# Side-chain recognition between a minibinder and an IrrE-like protein

Target, an IrrE N-terminal-like domain-containing protein from Burkholderiales: MMHAFRALPMKRAEIRVVAHNLRRSLGLEGRLWFPVLQLVEHAFPRLDKKYHFEVAEYDELGDSHGLTERDGDSVCIKIREDIYDRAYADEGRDRGTVAHEAGHYLLHARSPALHRHFGGELKSYEDPEWQAKAFQGELLVPKHLVVGMSAVDVTRECGVSYDAAEYQLKPYAAGK

Starting binder, 76 residues: MEEKLKKVEEAKSSEEQLEEAKKVLDYLNKTKDKEGMKELIKLLKKFNFAGLFLLMGFMTEEERKEFLFLIIEVQN

This is the structural model for those sequences.
């Protein structure tokens, strides 16, 4: 669904506002560690009765770690069972996979596709995969709380992989 | 009201949609139209779920909490 379409343009600053206000809505504005499984399993179903979350078996998803599917008005986030188990055990990479799919749900599953895109380059702010990754980083590594922290600190306190911490801190260091 | 909501639905970018949705929000707050607010929420739940959280950026803490309760209430 998402690969072939241009998303509504949304820049990093707008994605940050979405992530920040989601945290505020959950009473988590000041907390470094974000409970991403509680978001997808418990918070989203309260906000949207046509949304549900599934842990999917290996045979269903194969090489895909997770996906967000739309079926009419219904939306489902599916996470492969090994990824879910590791996220539940607080593994940062796997928590990132869950946040990535939450981004697809919030930004794409209930948003109009603008154009079918047949192989040209997308600007980052039109690319649904860039947007979901930006949301993942903004949600799990809240800019206003990580000022002055190293990637090692962010990995530990935010519960993300070291690579994700480095990736997200680069734009923050550049004032973005 | 239906014409205002149509502009929100037909927006071509998140920035344009937010601008149009903010105009509707301001009107609904001025007229204290809770039913119109529910209609805006229904539209965004269907067409731009993230837009609900973008709109919170224009609200006070009290307005945001009331808005969140309405989001939860609007399920049907």
């Amino acid at each position: 669904m998402m690969h072939a379409f241009r998303a509504l343009p949304m820049k990093r600053a707008e994605i940050r506002v979405v992530a920040h206000n989601l945290r505020r809505s959950l009473g988590l504005e000041g907390r470094l560690w974000f409970p991403v499984l509680q978001l997808v399993e418990h918070a989203f179903p309260r906000l949207d009765k046509k949304y549900h979350f599934e842990v999917a078996e290996y045979d269903e998803l194969g090489d895909s770690h997770g996906l967000t599917e739309r079926d009419g008005d219904s939306v489902c986030i599916k996470i492969r069972e090994d990824i879910y188990d590791r996220a539940y055990a607080d593994e940062g990479r796997d928590r990132g996979t869950v946040a990535h799919e939450a981004g697809h749900y919030l930004l794409h599953a209930r948003s109009p596709a603008l154009h079918r895109h047949f192989g040209g380059e997308l600007k980052s702010y039109e690319d649904p995969e860039w947007q979901a990754k930006a949301f993942q980083g903004e949600l799990l590594v809240p800019k206003h709380l990580v000022v002055g922290m190293s990637a090692v600190d962010v990995t530990r306190e935010c519960g993300v992989s070291y690579d994700a911490a480095e990736y997200q801190l680069k734009p923050y260091a550049a004032g973005k | 009201m239906e014409e205002k909501l149509k502009k929100v639905e037909e927006a071509k970018s998140s920035e344009e949609q937010l601008e149009e949705a903010k105009k509707v929000l301001d009107y609904l707050n001025k007229t204290k139209d809770k039913e119109g607010m529910k209609e805006l929420i229904k539209l965004l739940k269907k067409f731009n779920f993230a837009g609900l959280f973008l709109l919170m950026g224009f609200m006070t803490e009290e307005e945001r909490k009331e808005f969140l309760f309405l989001i939860i209430e609007v399920q049907n």

The site combines the target's helical residues Val18, Leu22, Leu47, Tyr105 and Leu106 with loops around Pro9 and Arg110. Binder helix 4 lies against its hydrophobic middle, while helix 5 reaches target Arg24. All structures here are modeled, so every effect on binding is a prediction. Each mutant is compared with the template, the best design so far.

## 1. Position 49

The predicted effect of p.Phe49Asn on binding is strongly detrimental. The helix 4 phenylalanine packs against target Leu47, Asp48, Tyr105, Leu106 and Arg110, whereas asparagine only hydrogen-bonds to Tyr105. A small amide probably cannot replace so much nonpolar surface.

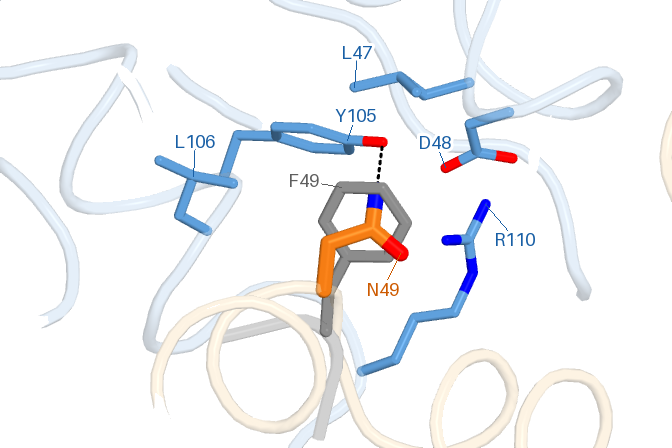
The p.Phe49Asn swap (old side chain gray, new orange) among target Leu47, Tyr105 and Leu106 (blue). Throughout, dashed lines are the polar contacts of just the one model drawn; a bond that most other predictions lack is treated as absent in the text.

## 2. Position 18

Grafting p.Leu18Met onto the template improves its predicted grip, and this mutant becomes the template. Neither helix 2 side chain steadily touches the target, so the benefit is presumably indirect. Binder Ser14 gains a hydrogen bond to target Glu14, and binder Ala50 gains packing against target Leu106.

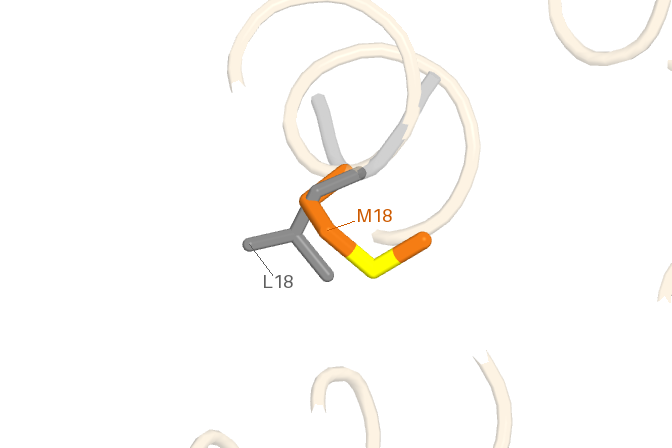
The p.Leu18Met swap, with no target residue near enough to draw.

## 3. Positions 48, 50, 68 and 71

The expectation is that p.Asn48Leu + p.Ala50Thr + p.Leu68Tyr + p.Ile71Val greatly weakens binding. At binder position 50, threonine loses alanine's contact with target Val18 and its backbone hydrogen bond to target Leu106. A branched residue may crowd this spot, though the swaps are not separated.

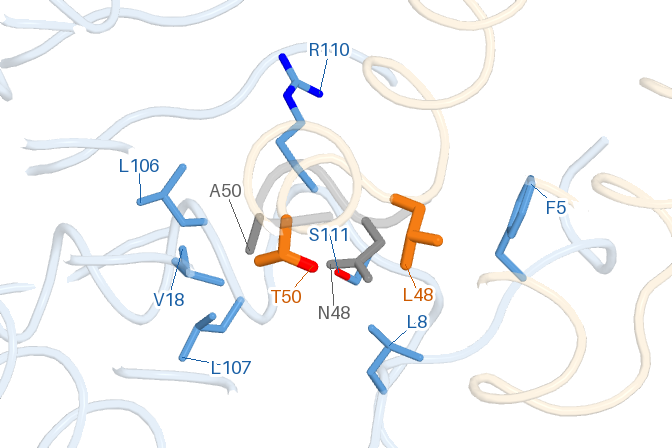
The p.Ala50Thr and p.Asn48Leu swaps near target Val18, Leu106 and Arg110.

## 4. Positions 46, 53, 61 and 64

Following p.Lys46Ala + p.Phe53Leu + p.Glu61Asn + p.Arg64Glu, the modeled complex is much less stable. The salt bridge to target Arg24 moves from binder position 61 to 64. Binder Leu53 still reaches target Val18 and Leu22, but it and binder Met56 no longer pack against target Asn21, which may contribute.

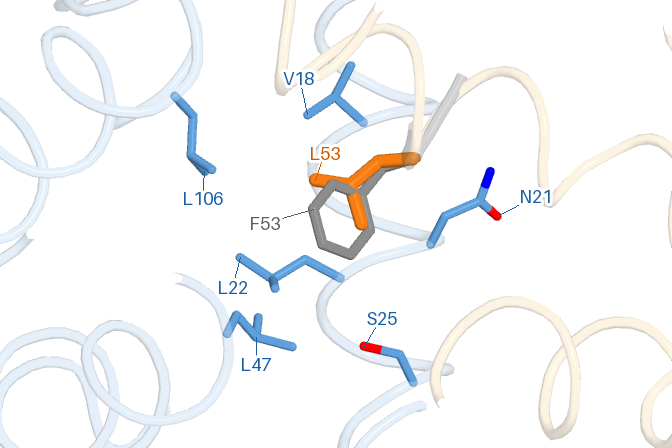
The p.Phe53Leu swap beside target Val18, Asn21 and Leu22.

## 5. Positions 13, 14, 49 and 57

If the binder takes on p.Ser13Gln + p.Ser14Thr + p.Phe49Ile + p.Gly57Ser, its engagement is predicted to be impaired. Binder Ile49 trades target Leu47, Asp48 and Leu106 for Tyr105 alone, and binder Gln13 only grazes target Pro9. The lost packing may outweigh a new hydrogen bond from binder Ser57 to target Asn21.

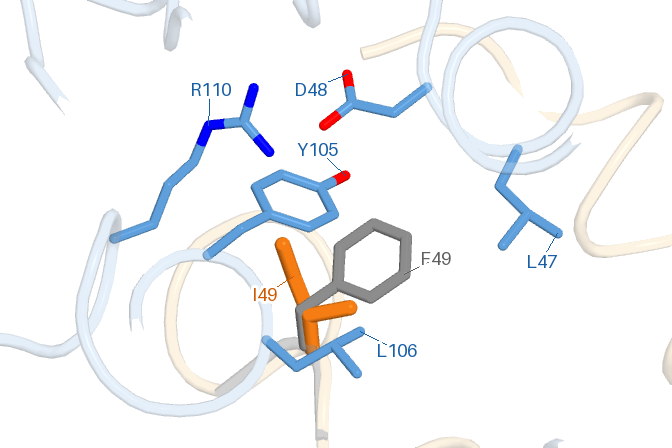
The p.Phe49Ile swap among target Leu47, Tyr105 and Leu106.

## 6. Positions 13, 15, 47 and 49

The p.Ser13Val + p.Glu15Lys + p.Phe47Val + p.Phe49Asn mutant is dropped, with far worse predicted binding. It finds no reliable placement, so its contacts cannot be read. The asparagine swap, already costly alone, is a plausible cause.

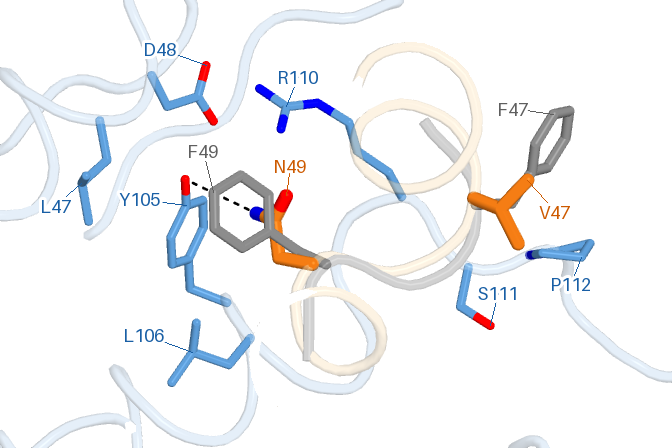
The p.Phe49Asn and p.Phe47Val swaps near target Leu106, Arg110 and Pro112.

## 7. Position 11

The computed effect of p.Ala11Val on binding is detrimental. This loop alanine merely brushes target Leu8, and valine makes no lasting contact. Binder Phe49 and Ala50 each lose some packing, perhaps through a shift in the binder.

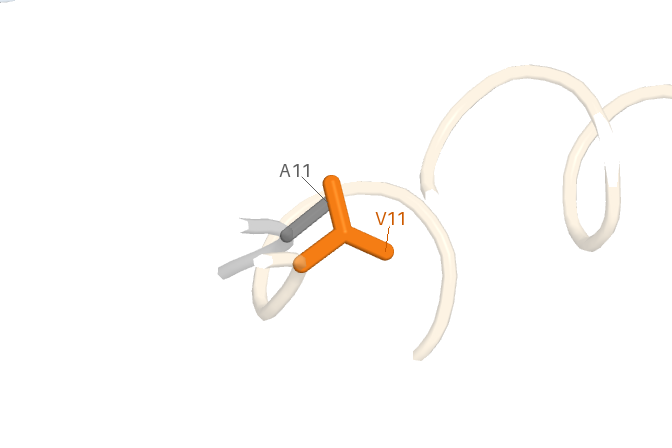
The p.Ala11Val swap, with no target residue within drawing range.

## 8. Position 72

Grafting p.Ile72Leu onto the template leaves its predicted grip about the same. Leucine on helix 5 rests against target Arg46 and Leu47, which isoleucine hardly reaches, but binder Ala50 stops packing against target Leu106. The swap is not kept.

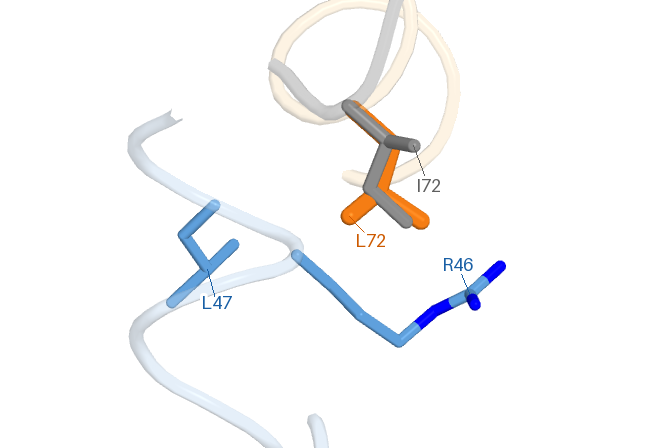
The p.Ile72Leu swap beside target Arg46 and Leu47.

## 9. Positions 17, 47, 61 and 68

The models suggest that p.Gln17Ile + p.Phe47Asp + p.Glu61Tyr + p.Leu68Thr sharply weakens binding. Binder Asp47 pairs with target Arg70, abandoning phenylalanine's backbone hydrogen bonds to target Arg110 and Ser111 and its packing on Pro112. The salt bridge to target Arg24 also disappears, so no single loss can be blamed.

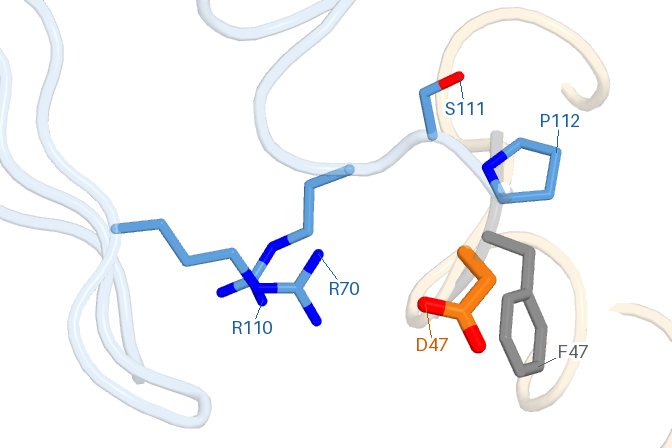
The p.Phe47Asp swap with target Arg70, Arg110, Ser111 and Pro112.

## 10. Position 14

Following p.Ser14Ala, the modeled complex is about equally stable, and the template stands. Alanine keeps the backbone hydrogen bond to target Pro9 and the packing on target Met10. Serine's hydrogen bond to target Glu14 is lost and appears dispensable.

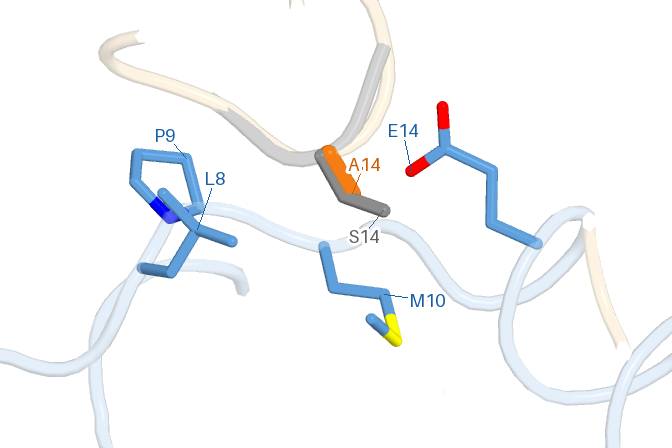
The p.Ser14Ala swap beside target Pro9, Met10 and Glu14.

## 11. Position 54

If the binder takes on p.Leu54Ala, its predicted engagement is roughly preserved. The shorter helix 4 side chain gives up target Val17 and Val18, retaining Glu14. New packing of binder Ser14 and Asn48 against target Leu8 may compensate. The template is unchanged.

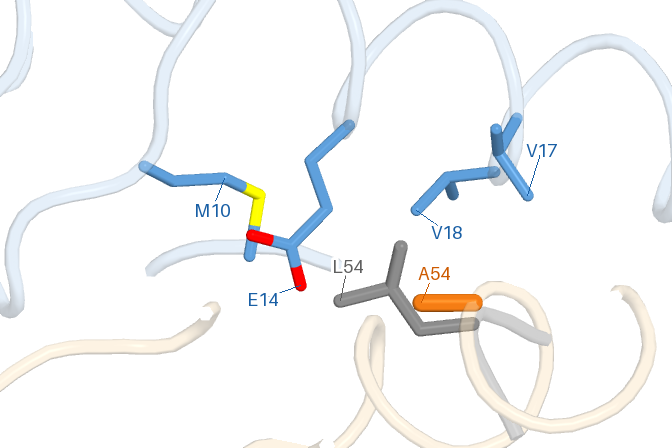
The p.Leu54Ala swap facing target Glu14, Val17 and Val18.

## 12. Positions 14, 54, 61 and 64

The p.Ser14Asp + p.Leu54Ile + p.Glu61Arg + p.Arg64Lys mutant is set aside, since it is predicted to bind far worse. No trustworthy pose emerges. Charge repulsion is one possibility: the template's geometry would put binder Asp14 near target Glu14, and binder Arg61 near target Arg24.

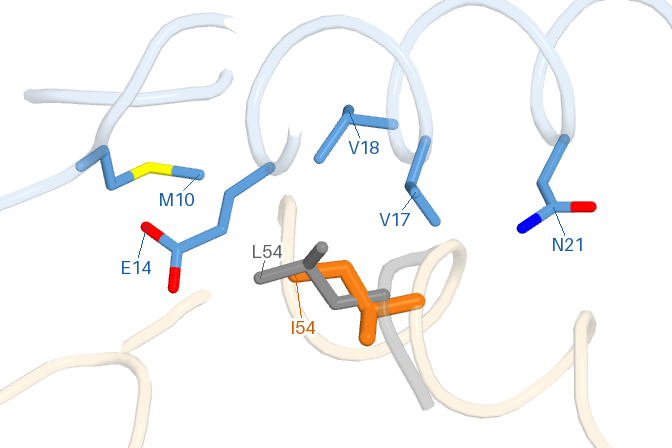
The p.Leu54Ile swap near target Glu14, Val17 and Val18.

## 13. Positions 47, 49, 54 and 61

The predicted effect of p.Phe47Val + p.Phe49Leu + p.Leu54Met + p.Glu61Trp is about neutral, so the template stays. Binder Leu49 packs against target Leu47, Tyr105 and Leu106, apparently filling the ring's role better than asparagine or isoleucine. Binder Met54 reaches target Met10. In this combination, losing the salt bridge to target Arg24 is tolerated.

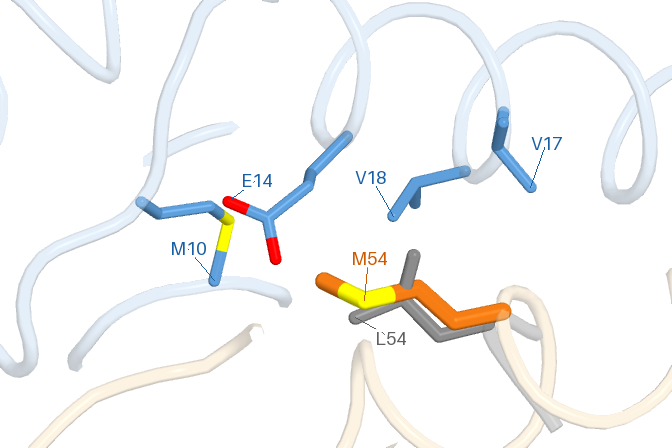
The p.Leu54Met swap beside target Met10, Glu14 and Val18.

## 14. Position 13

Grafting p.Ser13Met onto the template greatly loosens its predicted grip. Methionine still touches target Pro9, but binder Ser14 loses target Met10, and binder Glu15 loses its backbone hydrogen bond to target Glu14. Serine just ahead of helix 2 may cap that helix, something a long nonpolar side chain does poorly.

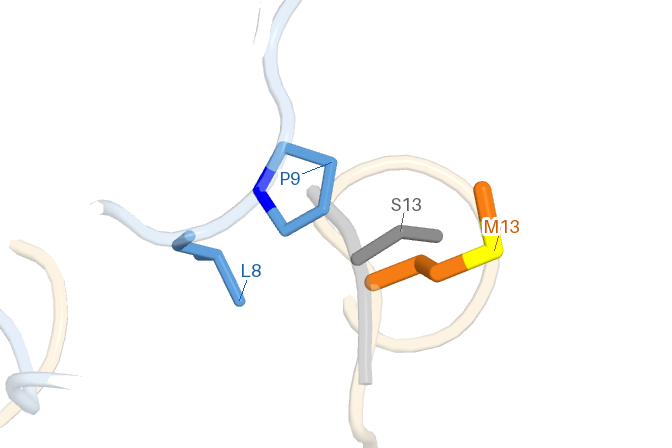
The p.Ser13Met swap next to target Leu8 and Pro9.

## 15. Positions 13, 14, 47 and 60

The expectation is that p.Ser13Asp + p.Ser14Ala + p.Phe47Ile + p.Thr60Asn strengthens binding, and all four swaps enter the template. Binder Asp13, another good helix-capping residue, stays against target Pro9, while binder Ala14 holds Pro9 and Met10. Binder Ile47 keeps a backbone hydrogen bond to target Ser111, and binder Arg64 gains one to the backbone of target Arg24. Binder Asn60 makes no steady contact. The alanine swap is neutral alone, and the source of the gain remains unresolved.

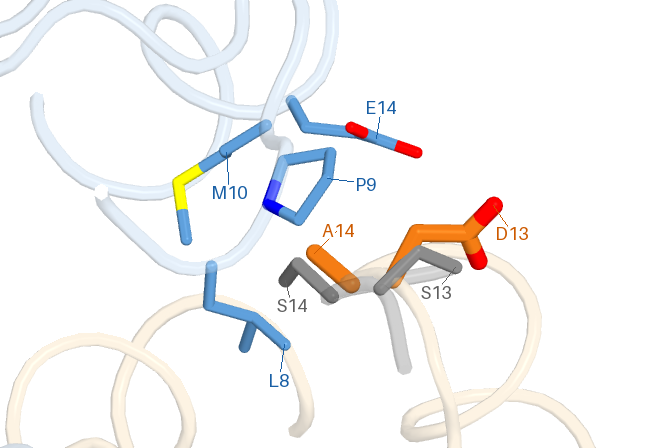
The p.Ser14Ala and p.Ser13Asp swaps beside target Pro9, Met10 and Glu14.

## 16. Positions 13, 53, 56 and 64

Following p.Asp13His + p.Phe53Glu + p.Met56Ser + p.Arg64Trp, the modeled complex is far less stable and has no dependable pose. In the template, binder Phe53 covers target Val18, Leu22 and Leu106. Burying a carboxylate there would probably be expensive, although the other swaps may share the blame.

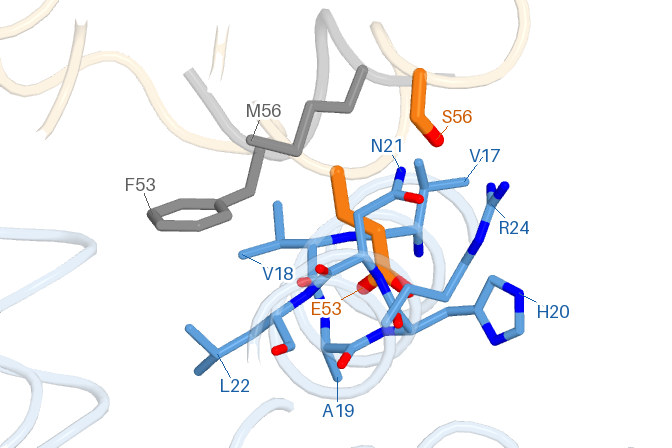
The p.Phe53Glu and p.Met56Ser swaps, laid onto the template's pose, near target Val18, Asn21 and Leu22.

## 17. Positions 14, 48, 57 and 75

If the binder takes on p.Ala14Ile + p.Asn48Ile + p.Gly57Tyr + p.Gln75Trp, its engagement is predicted to be severely impaired. Binder Ile14 adds packing on target Leu8 and Glu14, and binder Tyr57 reaches target Val17. However, hydrogen bonds from binder positions 75 and 47 to target Lys49 and Ser111, respectively, disappear. The added bulk may disturb the fit.

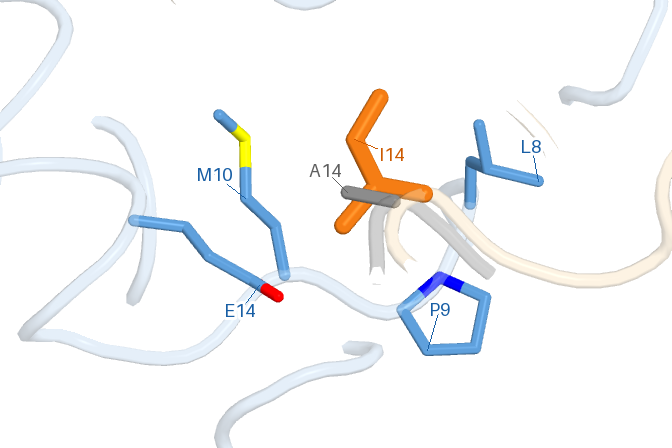
The p.Ala14Ile swap among target Leu8, Pro9, Met10 and Glu14.

## What the target favors

The best design is mutant 15, predicted to bind far better than the start. It carries p.Ser13Asp + p.Ser14Ala + p.Leu18Met + p.Phe47Ile + p.Thr60Asn.

Final binder: MEEKLKKVEEAKDAEEQMEEAKKVLDYLNKTKDKEGMKELIKLLKKINFAGLFLLMGFMNEEERKEFLFLIIEVQN

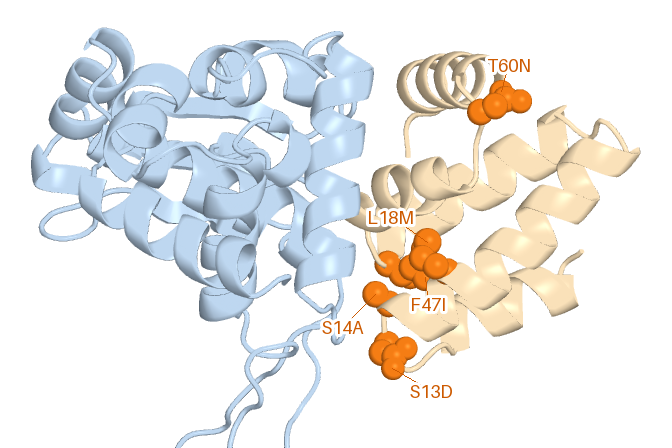
The final complex, with the target pale blue, the binder pale orange and side chains changed from the start as orange spheres.

The predictions favor a hydrophobic center on binder helix 4: phenylalanine, or possibly leucine, at 49 against target Leu47 and Leu106, and phenylalanine at 53 over target Val18 and Leu22. Alanine at 50 accompanies the backbone hydrogen bond to target Leu106. Support for 50 and 53 comes only from combined swaps. Binder position 54 is more permissive.

Beside target Pro9, the models favor serine or aspartate at binder position 13 and serine or alanine at 14. Binder position 47 appears to accept several nonpolar side chains, and methionine at 18 helps without steady contact. Binder Glu61 pairs with target Arg24, but seems replaceable.

The clearest swaps to avoid are asparagine at binder position 49, methionine at 13 and valine at 11. More tentatively, the predictions disfavor charge at 53 and extra bulk around the rim of the site.